User: What chemical problem does a binder face on this HicA family toxin from Microbacterium aurum? I am starting from a nanobody, numbered sequentially along its chain.
Target: MSPLPAQTTRKELIARLRAMGFDGPFAGTGKHPEFMQRGAQTVRLPNKHSQKSDIGRTLLANILRNAGITTIEWEQAG
Starting nanobody: QVQLQESGGGLVQPGGSLRLSCAASGSVSGIRSMGWYRQPPGKQREWVATINRAGNTYYADSVKGRFAISRDNAKNTVYLQMNDLKPEDTAVYYCNAFYRDDRSWGQGTQVTVSS

The two are predicted to dock like this:
Amino acid sequence: MSPLPAQTTRKELIARLRAMGFDGPFAGTGKHPEFMQRGAQTVRLPNKHSQKSDIGRTLLANILRNAGITTIEWEQAG
Amino acid sequence: QVQLQESGGGLVQPGGSLRLSCAASGSVSGIRSMGWYRQPPGKQREWVATINRAGNTYYADSVKGRFAISRDNAKNTVYLQMNDLKPEDTAVYYCNAFYRDDRSWGQGTQVTVSS
């Protein structure tokens, strides 16, 4: 099993989620962040203000785990 | 720019089958995935199926086991084989292609499942 990257970008996260059939990003309301959706599955996205900044390995792993997305799926969506 | 052209829609009885096609042309080398969405009458557009560059396929729960998405890379064409069709599958079906930053949509093809 290949490890997750040390970091990625918000733009690349969105692109790979789209490759897995997620639609969006959709606007959140109030204090809720933007999200992407595939059927009943929802993925909350990191704050847009960090668009240059890195999604680190720990945050990426949490995002993928909460969405039920395996490391293999992530790698194959690139 | 990528252009998408759907075909294969029509009227079919419950239990029947249809095969939709979506031919991509233009700047196709940057496509990371292609797929199908549908918009039932009076409802929001919903995701149906996706095939990515690696050949992985993903399906909405409502169509698993009945629909199959496939791709012919030589023709830059994606297919949706729809079997055991039900009245709730009635919708305009849209082909979609995703790039890193962008996406393209076809104009849609009507599928009507009616007894």

Model: It has to cover a largely helical patch where small side chains lie among charges of both signs. The target's A15, A19, M20 and G21 offer nonpolar surface and backbone, while K11, E12, R18 and D23 call for polar partners. All structures and binding outcomes here are computed, not measured.

User: Is a design with S33->P, D102->S and R103->Y a downgrade from the start?

Model: Yes, a predicted downgrade. In CDR1, S33 hydrogen-bonds to the backbone of target R18. In CDR3, D102 grazes that arginine and R103 forms a salt bridge with target D23. Proline cannot donate a hydrogen bond and tyrosine lacks the charge, so either could be costly, but the design has no reliable pose to check.

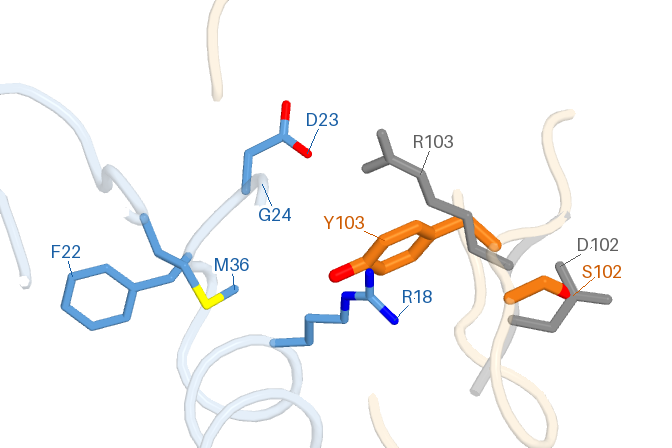
R103->Y and D102->S overlaid on the earlier pose near target R18, F22 and D23, with old side chains gray, new ones orange and target residues blue. Dashes in these pictures mark polar contacts in a single prediction; the text counts only contacts that most of the models share.

User: Statement: A54->H, N56->L and R103->N would impair recognition of the target. True?

Model: True, recognition is predicted to suffer. In CDR2, A54 rests against target Q76 and N56 hydrogen-bonds to it. Leucine's side chain cannot make that bond, and N103 gives up the charge facing target D23. The new placement is uncertain, so these are only possible causes.

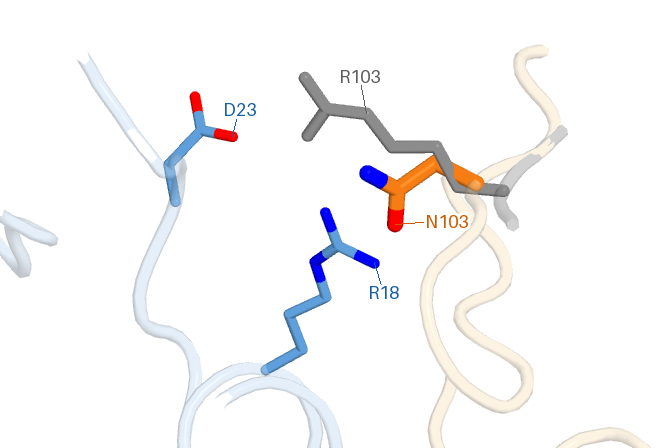
R103->N overlaid on the earlier pose, beside target R18 and D23.

User: Can I order Y58->W without worrying about losing binding?

Model: Yes, predicted binding holds steady. The larger CDR2 ring keeps tyrosine's contact with target M20 and reaches A77. Binder Y37 and N52 gain hydrogen bonds to the target backbone, while binder A54 and N56 lose their hold on Q76. The changes seem to cancel, and the start remains the best design so far.

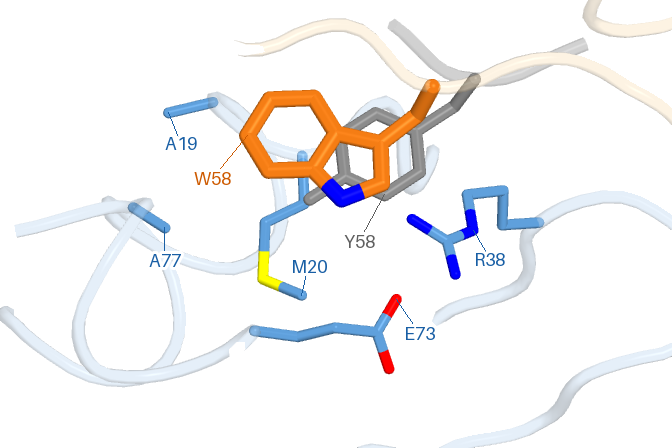
Y58->W among target M20, R38, E73 and A77.

User: In deciding what to keep, should I expect S33->T, N56->G, R100->Q and R103->S to bind worse than the start?

Model: Yes, worse in the prediction. Threonine retains the hydroxyl at 33, and CDR3's R100 only skims target A15 and R18. However, G56 and S103 drop the side chains that bond to target Q76 and D23. Without a dependable pose, no single edit can be blamed.

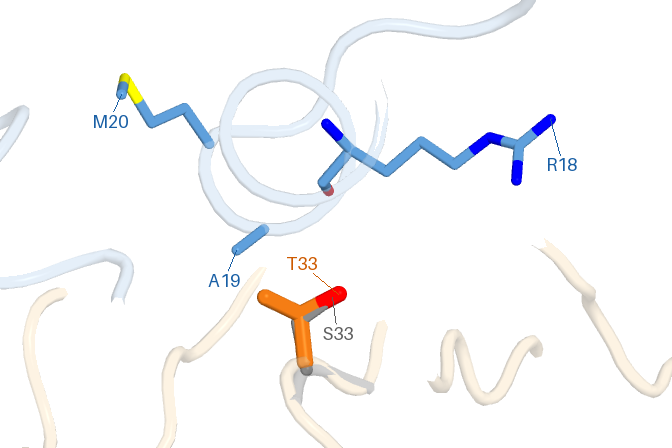
S33->T overlaid on the earlier pose, near target R18, A19 and M20.

User: Where does a design with S33->G, N52->Q and R103->F stand?

Model: Behind the start in predicted binding. S33 and CDR2's N52 both lie against target A19. Glycine removes the first side chain, glutamine lengthens the second, and phenylalanine cannot pair with the charge on target D23. Any of these might matter, since the model cannot place this design with confidence.

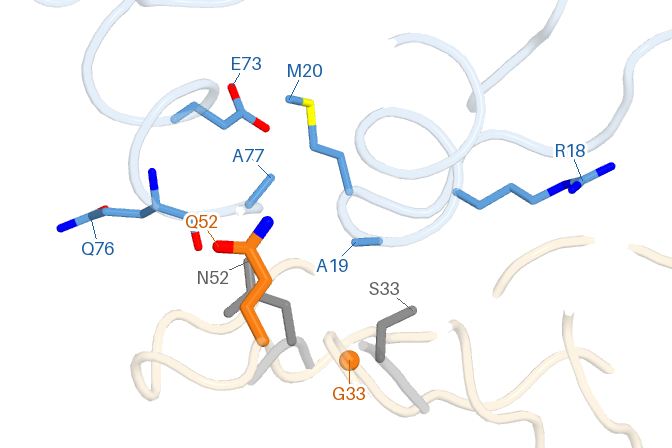
N52->Q and S33->G near target R18, A19, M20 and Q76.

User: Is A54->K alone going to bind the target worse?

Model: Yes, it is expected to bind worse. A methyl group touching target Q76 becomes a long, charged chain, and no trustworthy pose emerges. Lysine is unfavorable in this background, though the contacts do not show why.

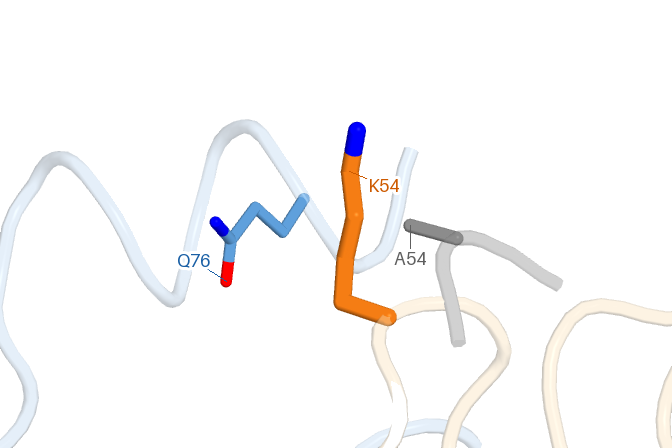
A54->K beside target Q76.

User: Should R32->N, T50->W, F98->E and D101->Q be considered a downgrade?

Model: Yes, a computed downgrade, with no settled pose. CDR1's R32 and CDR3's D101 form salt bridges with target E12 and K11, which neutral amides cannot reproduce. Tryptophan adds bulk where CDR2's T50 meets target G21, and glutamate replaces the CDR3 ring lying against target R18. Their effects cannot be separated.

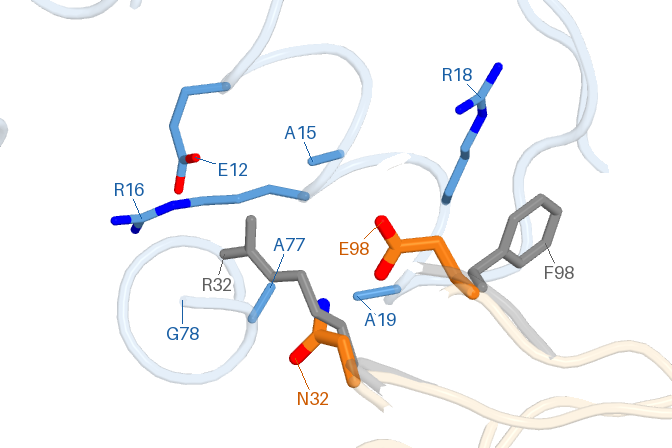
R32->N and F98->E overlaid on the earlier pose, near target E12, A15 and R18.

User: Suppose I claim that R32->Y, N56->Q and D101->R impair recognition. True?

Model: True, according to the prediction. Tyrosine removes the charge paired with target E12, glutamine lengthens the amide bonded to Q76, and R101 puts a positive charge where aspartate faces K11. Poorer charge matching is plausible, but the pose is too uncertain to confirm it.

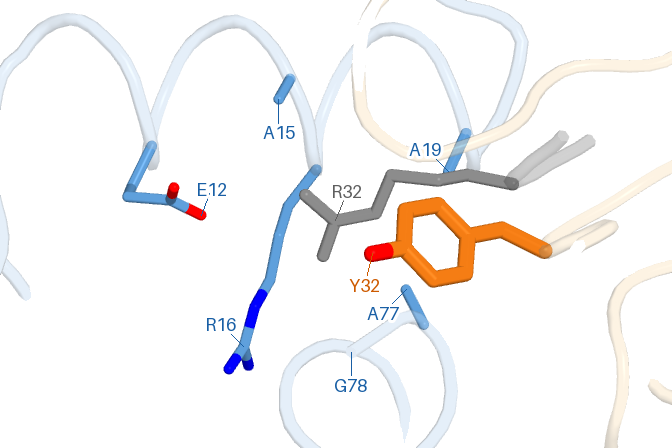
R32->Y near target E12, A15, R16 and G78.

User: Can I order N52->S, A54->K and Y58->W together without losing binding?

Model: Yes, predicted binding improves, making this the best design so far. The smaller S52 only brushes target A19, K54 lies along Q76, and W58 spans M20, R38 and E73, with a hydrogen bond to E73 that its ring NH can supply. Binder R103 adds bonds to the backbone of target R18 and F22, although R32 loses its salt bridge with E12.

Alone, W58 is neutral and K54 unfavorable, so the gain appears to need S52 or the combination. Perhaps serine lets CDR2 settle differently. All three edits carry forward.

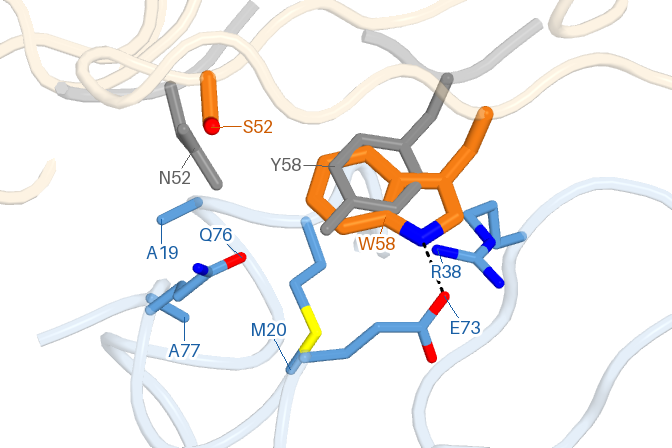
Y58->W and N52->S among target A19, M20, R38, E73 and Q76.

User: Should a design adding R32->Q, K54->Y, N56->Y and W58->A bind worse than the best design so far?

Model: Yes, worse as modelled. The tyrosines both touch target Q76, but A58 loses tryptophan's contact with M20 and its bond to E73. Q32 hardly reaches target A19 and A77, where arginine makes a close contact and a backbone hydrogen bond, respectively. The added rings apparently do not compensate.

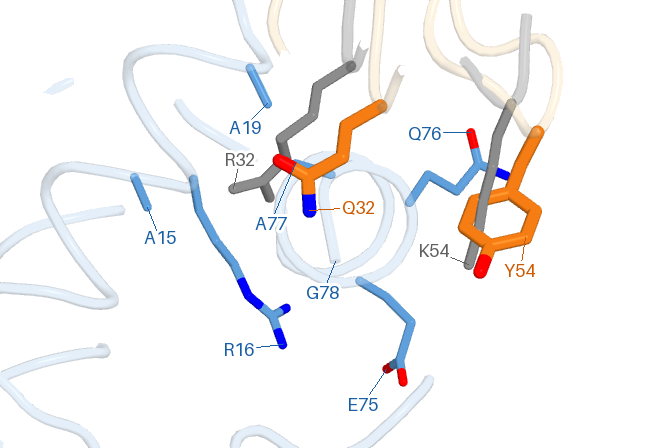
R32->Q and K54->Y near target A19, Q76, A77 and G78.

User: Where do R32->S, S52->H, N56->D and W58->V leave the binder?

Model: Far behind the best design so far in predicted binding, with no credible pose. Serine and valine probably lack the reach of R32 and W58 toward target A77 and E73. Histidine may crowd target A19, and D56 brings negative charge toward a helix already carrying E73 and E75.

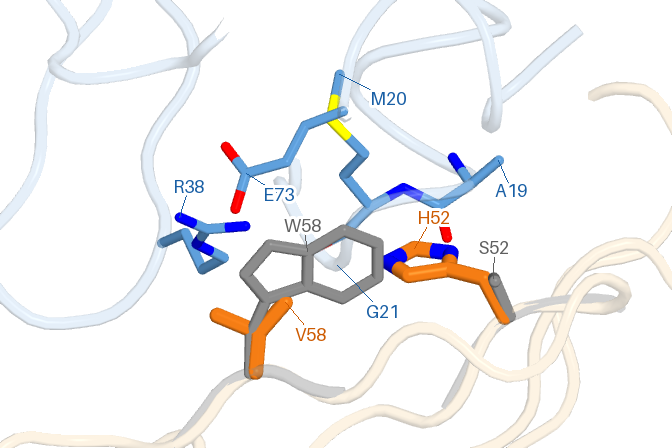
W58->V and S52->H overlaid on the earlier pose, near target A19, M20, R38 and E73.

User: Is a design with R32->K, T50->K and F98->Y going to bind worse?

Model: Yes, far worse by prediction. The edits at 32 and 98 look conservative, yet lysine lacks arginine's broad hydrogen-bonding head, and tyrosine adds a hydroxyl near target R18 and A19. K50 could bury a charge against target M20 and G21, where threonine fits. With the pose unresolved, the cause stays open.

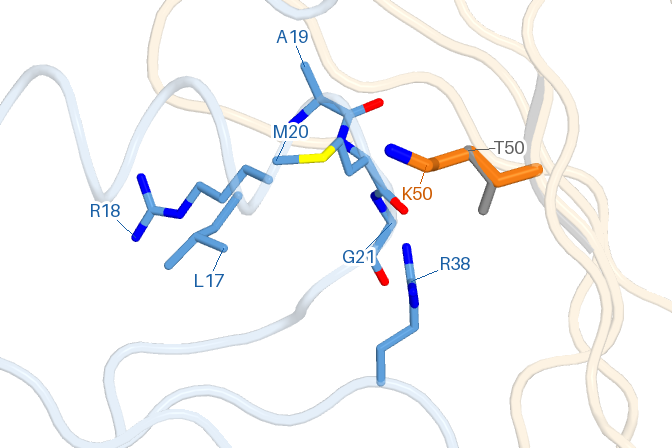
T50->K overlaid on the earlier pose, near target M20, G21 and R38.

User: Are F98->A, R100->N, D101->Q and D102->G a downgrade?

Model: No, a predicted upgrade, and all four carry forward. A98 still touches target R18, though no longer A19. Whereas R100 has no lasting contact, N100 rests on target A15 and hydrogen-bonds through its own backbone to R18. Q101 and G102 only graze R18.

Elsewhere, binder R32 regains its salt bridge with target E12, and S52 and K54 bond to the backbone of Q76 and E75. A less bulky CDR3 may seat better, but no edit earns the credit alone.

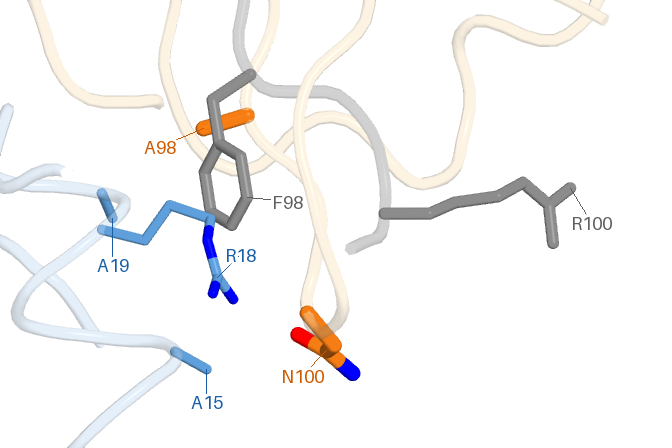
F98->A and R100->N beside target A15, R18 and A19.

User: Statement: N56->G would now impair recognition. True?

Model: Not true; predicted recognition improves, giving a new best design so far. Asparagine leans on target Q76, while glycine scarcely reaches it, and binder K54 loses its bond to the E75 backbone. The contacts do not explain the gain, though glycine may ease the CDR2 turn. The earlier, weaker design containing G56 has other edits and a different background.

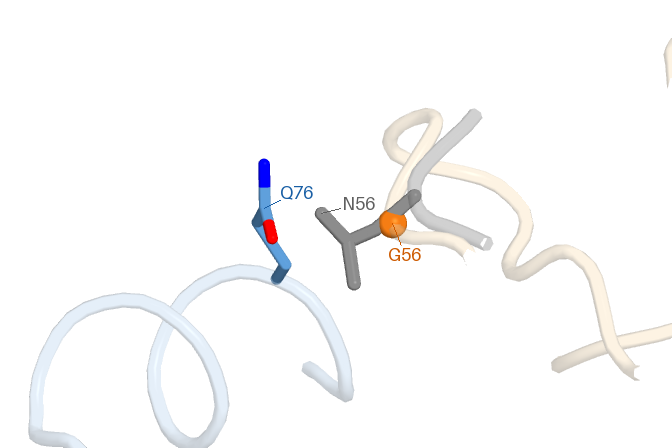
N56->G beside target Q76.

User: Can I order S52->N, restoring the original residue, without worrying about binding?

Model: No, predicted binding drops sharply. Both residues hydrogen-bond to the backbone of target Q76, but with asparagine the framework loses contacts: Y37 with target D23, and W47 with G21. The larger side chain may shift how the whole nanobody sits. This single edit shows that serine matters in this background, and it stays.

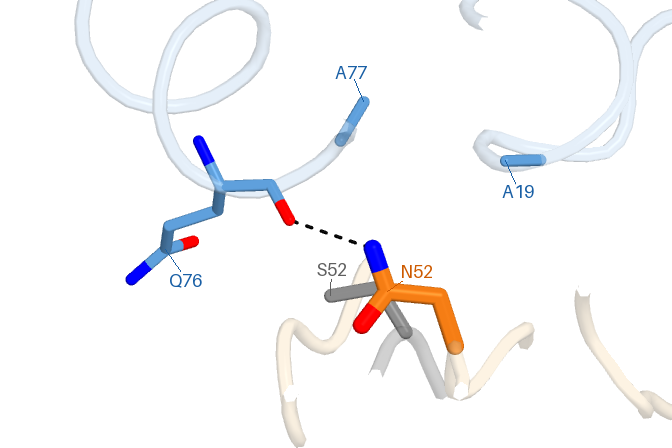
S52->N near target A19, Q76 and A77.

User: Should S52->R, K54->I, G56->D and R103->Y bind worse than the best design so far?

Model: Yes, far worse in the prediction, with no convincing placement. Arginine may overfill serine's spot by target Q76, isoleucine replaces the lysine lying along Q76 and G78, and aspartate removes glycine's flexibility. Tyrosine cannot reproduce R103's salt bridge with target D23 and may forfeit its backbone bonds to R18 and F22.

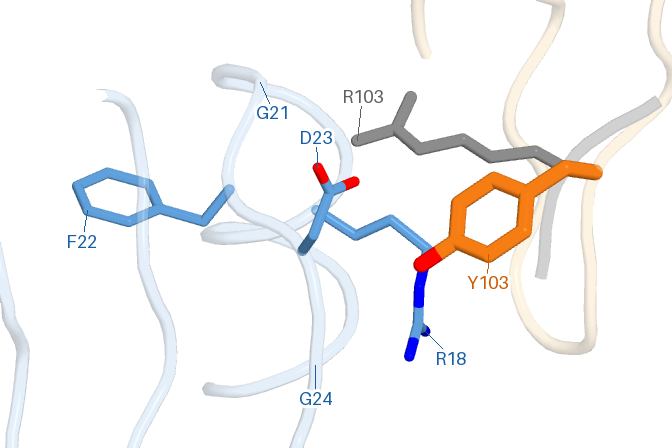
R103->Y overlaid on the earlier pose, near target R18, F22 and D23.

User: Which design is best overall?

Model: The one combining N52->S, A54->K, N56->G, Y58->W, F98->A, R100->N, D101->Q and D102->G. It is predicted to bind far better than the start, with a confidently modelled interface.
Final nanobody: QVQLQESGGGLVQPGGSLRLSCAASGSVSGIRSMGWYRQPPGKQREWVATISRKGGTWYADSVKGRFAISRDNAKNTVYLQMNDLKPEDTAVYYCNAAYNQGRSWGQGTQVTVSS

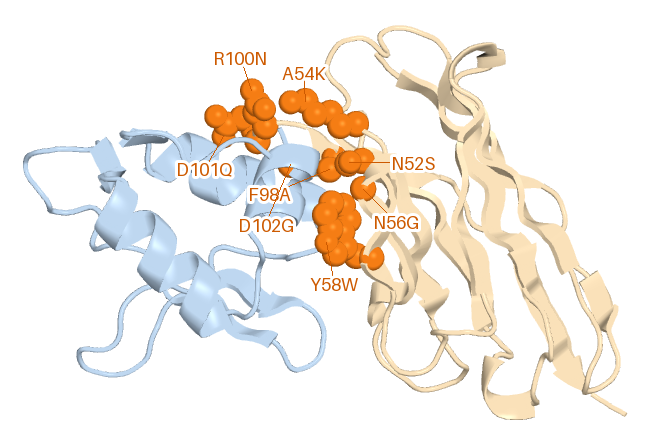
The whole final complex, with the target pale blue, the binder pale orange and side chains that differ from the start as orange spheres.

User: What does this target want from a binder?

Model: The predictions favor arginines at binder positions 32 and 103, pairing with target E12 and D23 and bonding to nearby backbone. Every design replacing either fares worse, though always alongside other edits. Binder S33 and T50 fit against target A19 and M20, while framework aromatics Y37 and W47 cover G21, D23 and R38.

In CDR2, single edits support a small serine at 52 and glycine at 56. W58, covering target M20 and bonding to E73, and K54, lying along Q76, are favored in combination with S52. In CDR3, the compact, neutral set of A98, N100, Q101 and G102 suits the surface around target A15 and R18.

The predictions argue against enlarging position 52 and, less directly, against bulk or charge at 50, shrinking 58, or giving up either of those arginines.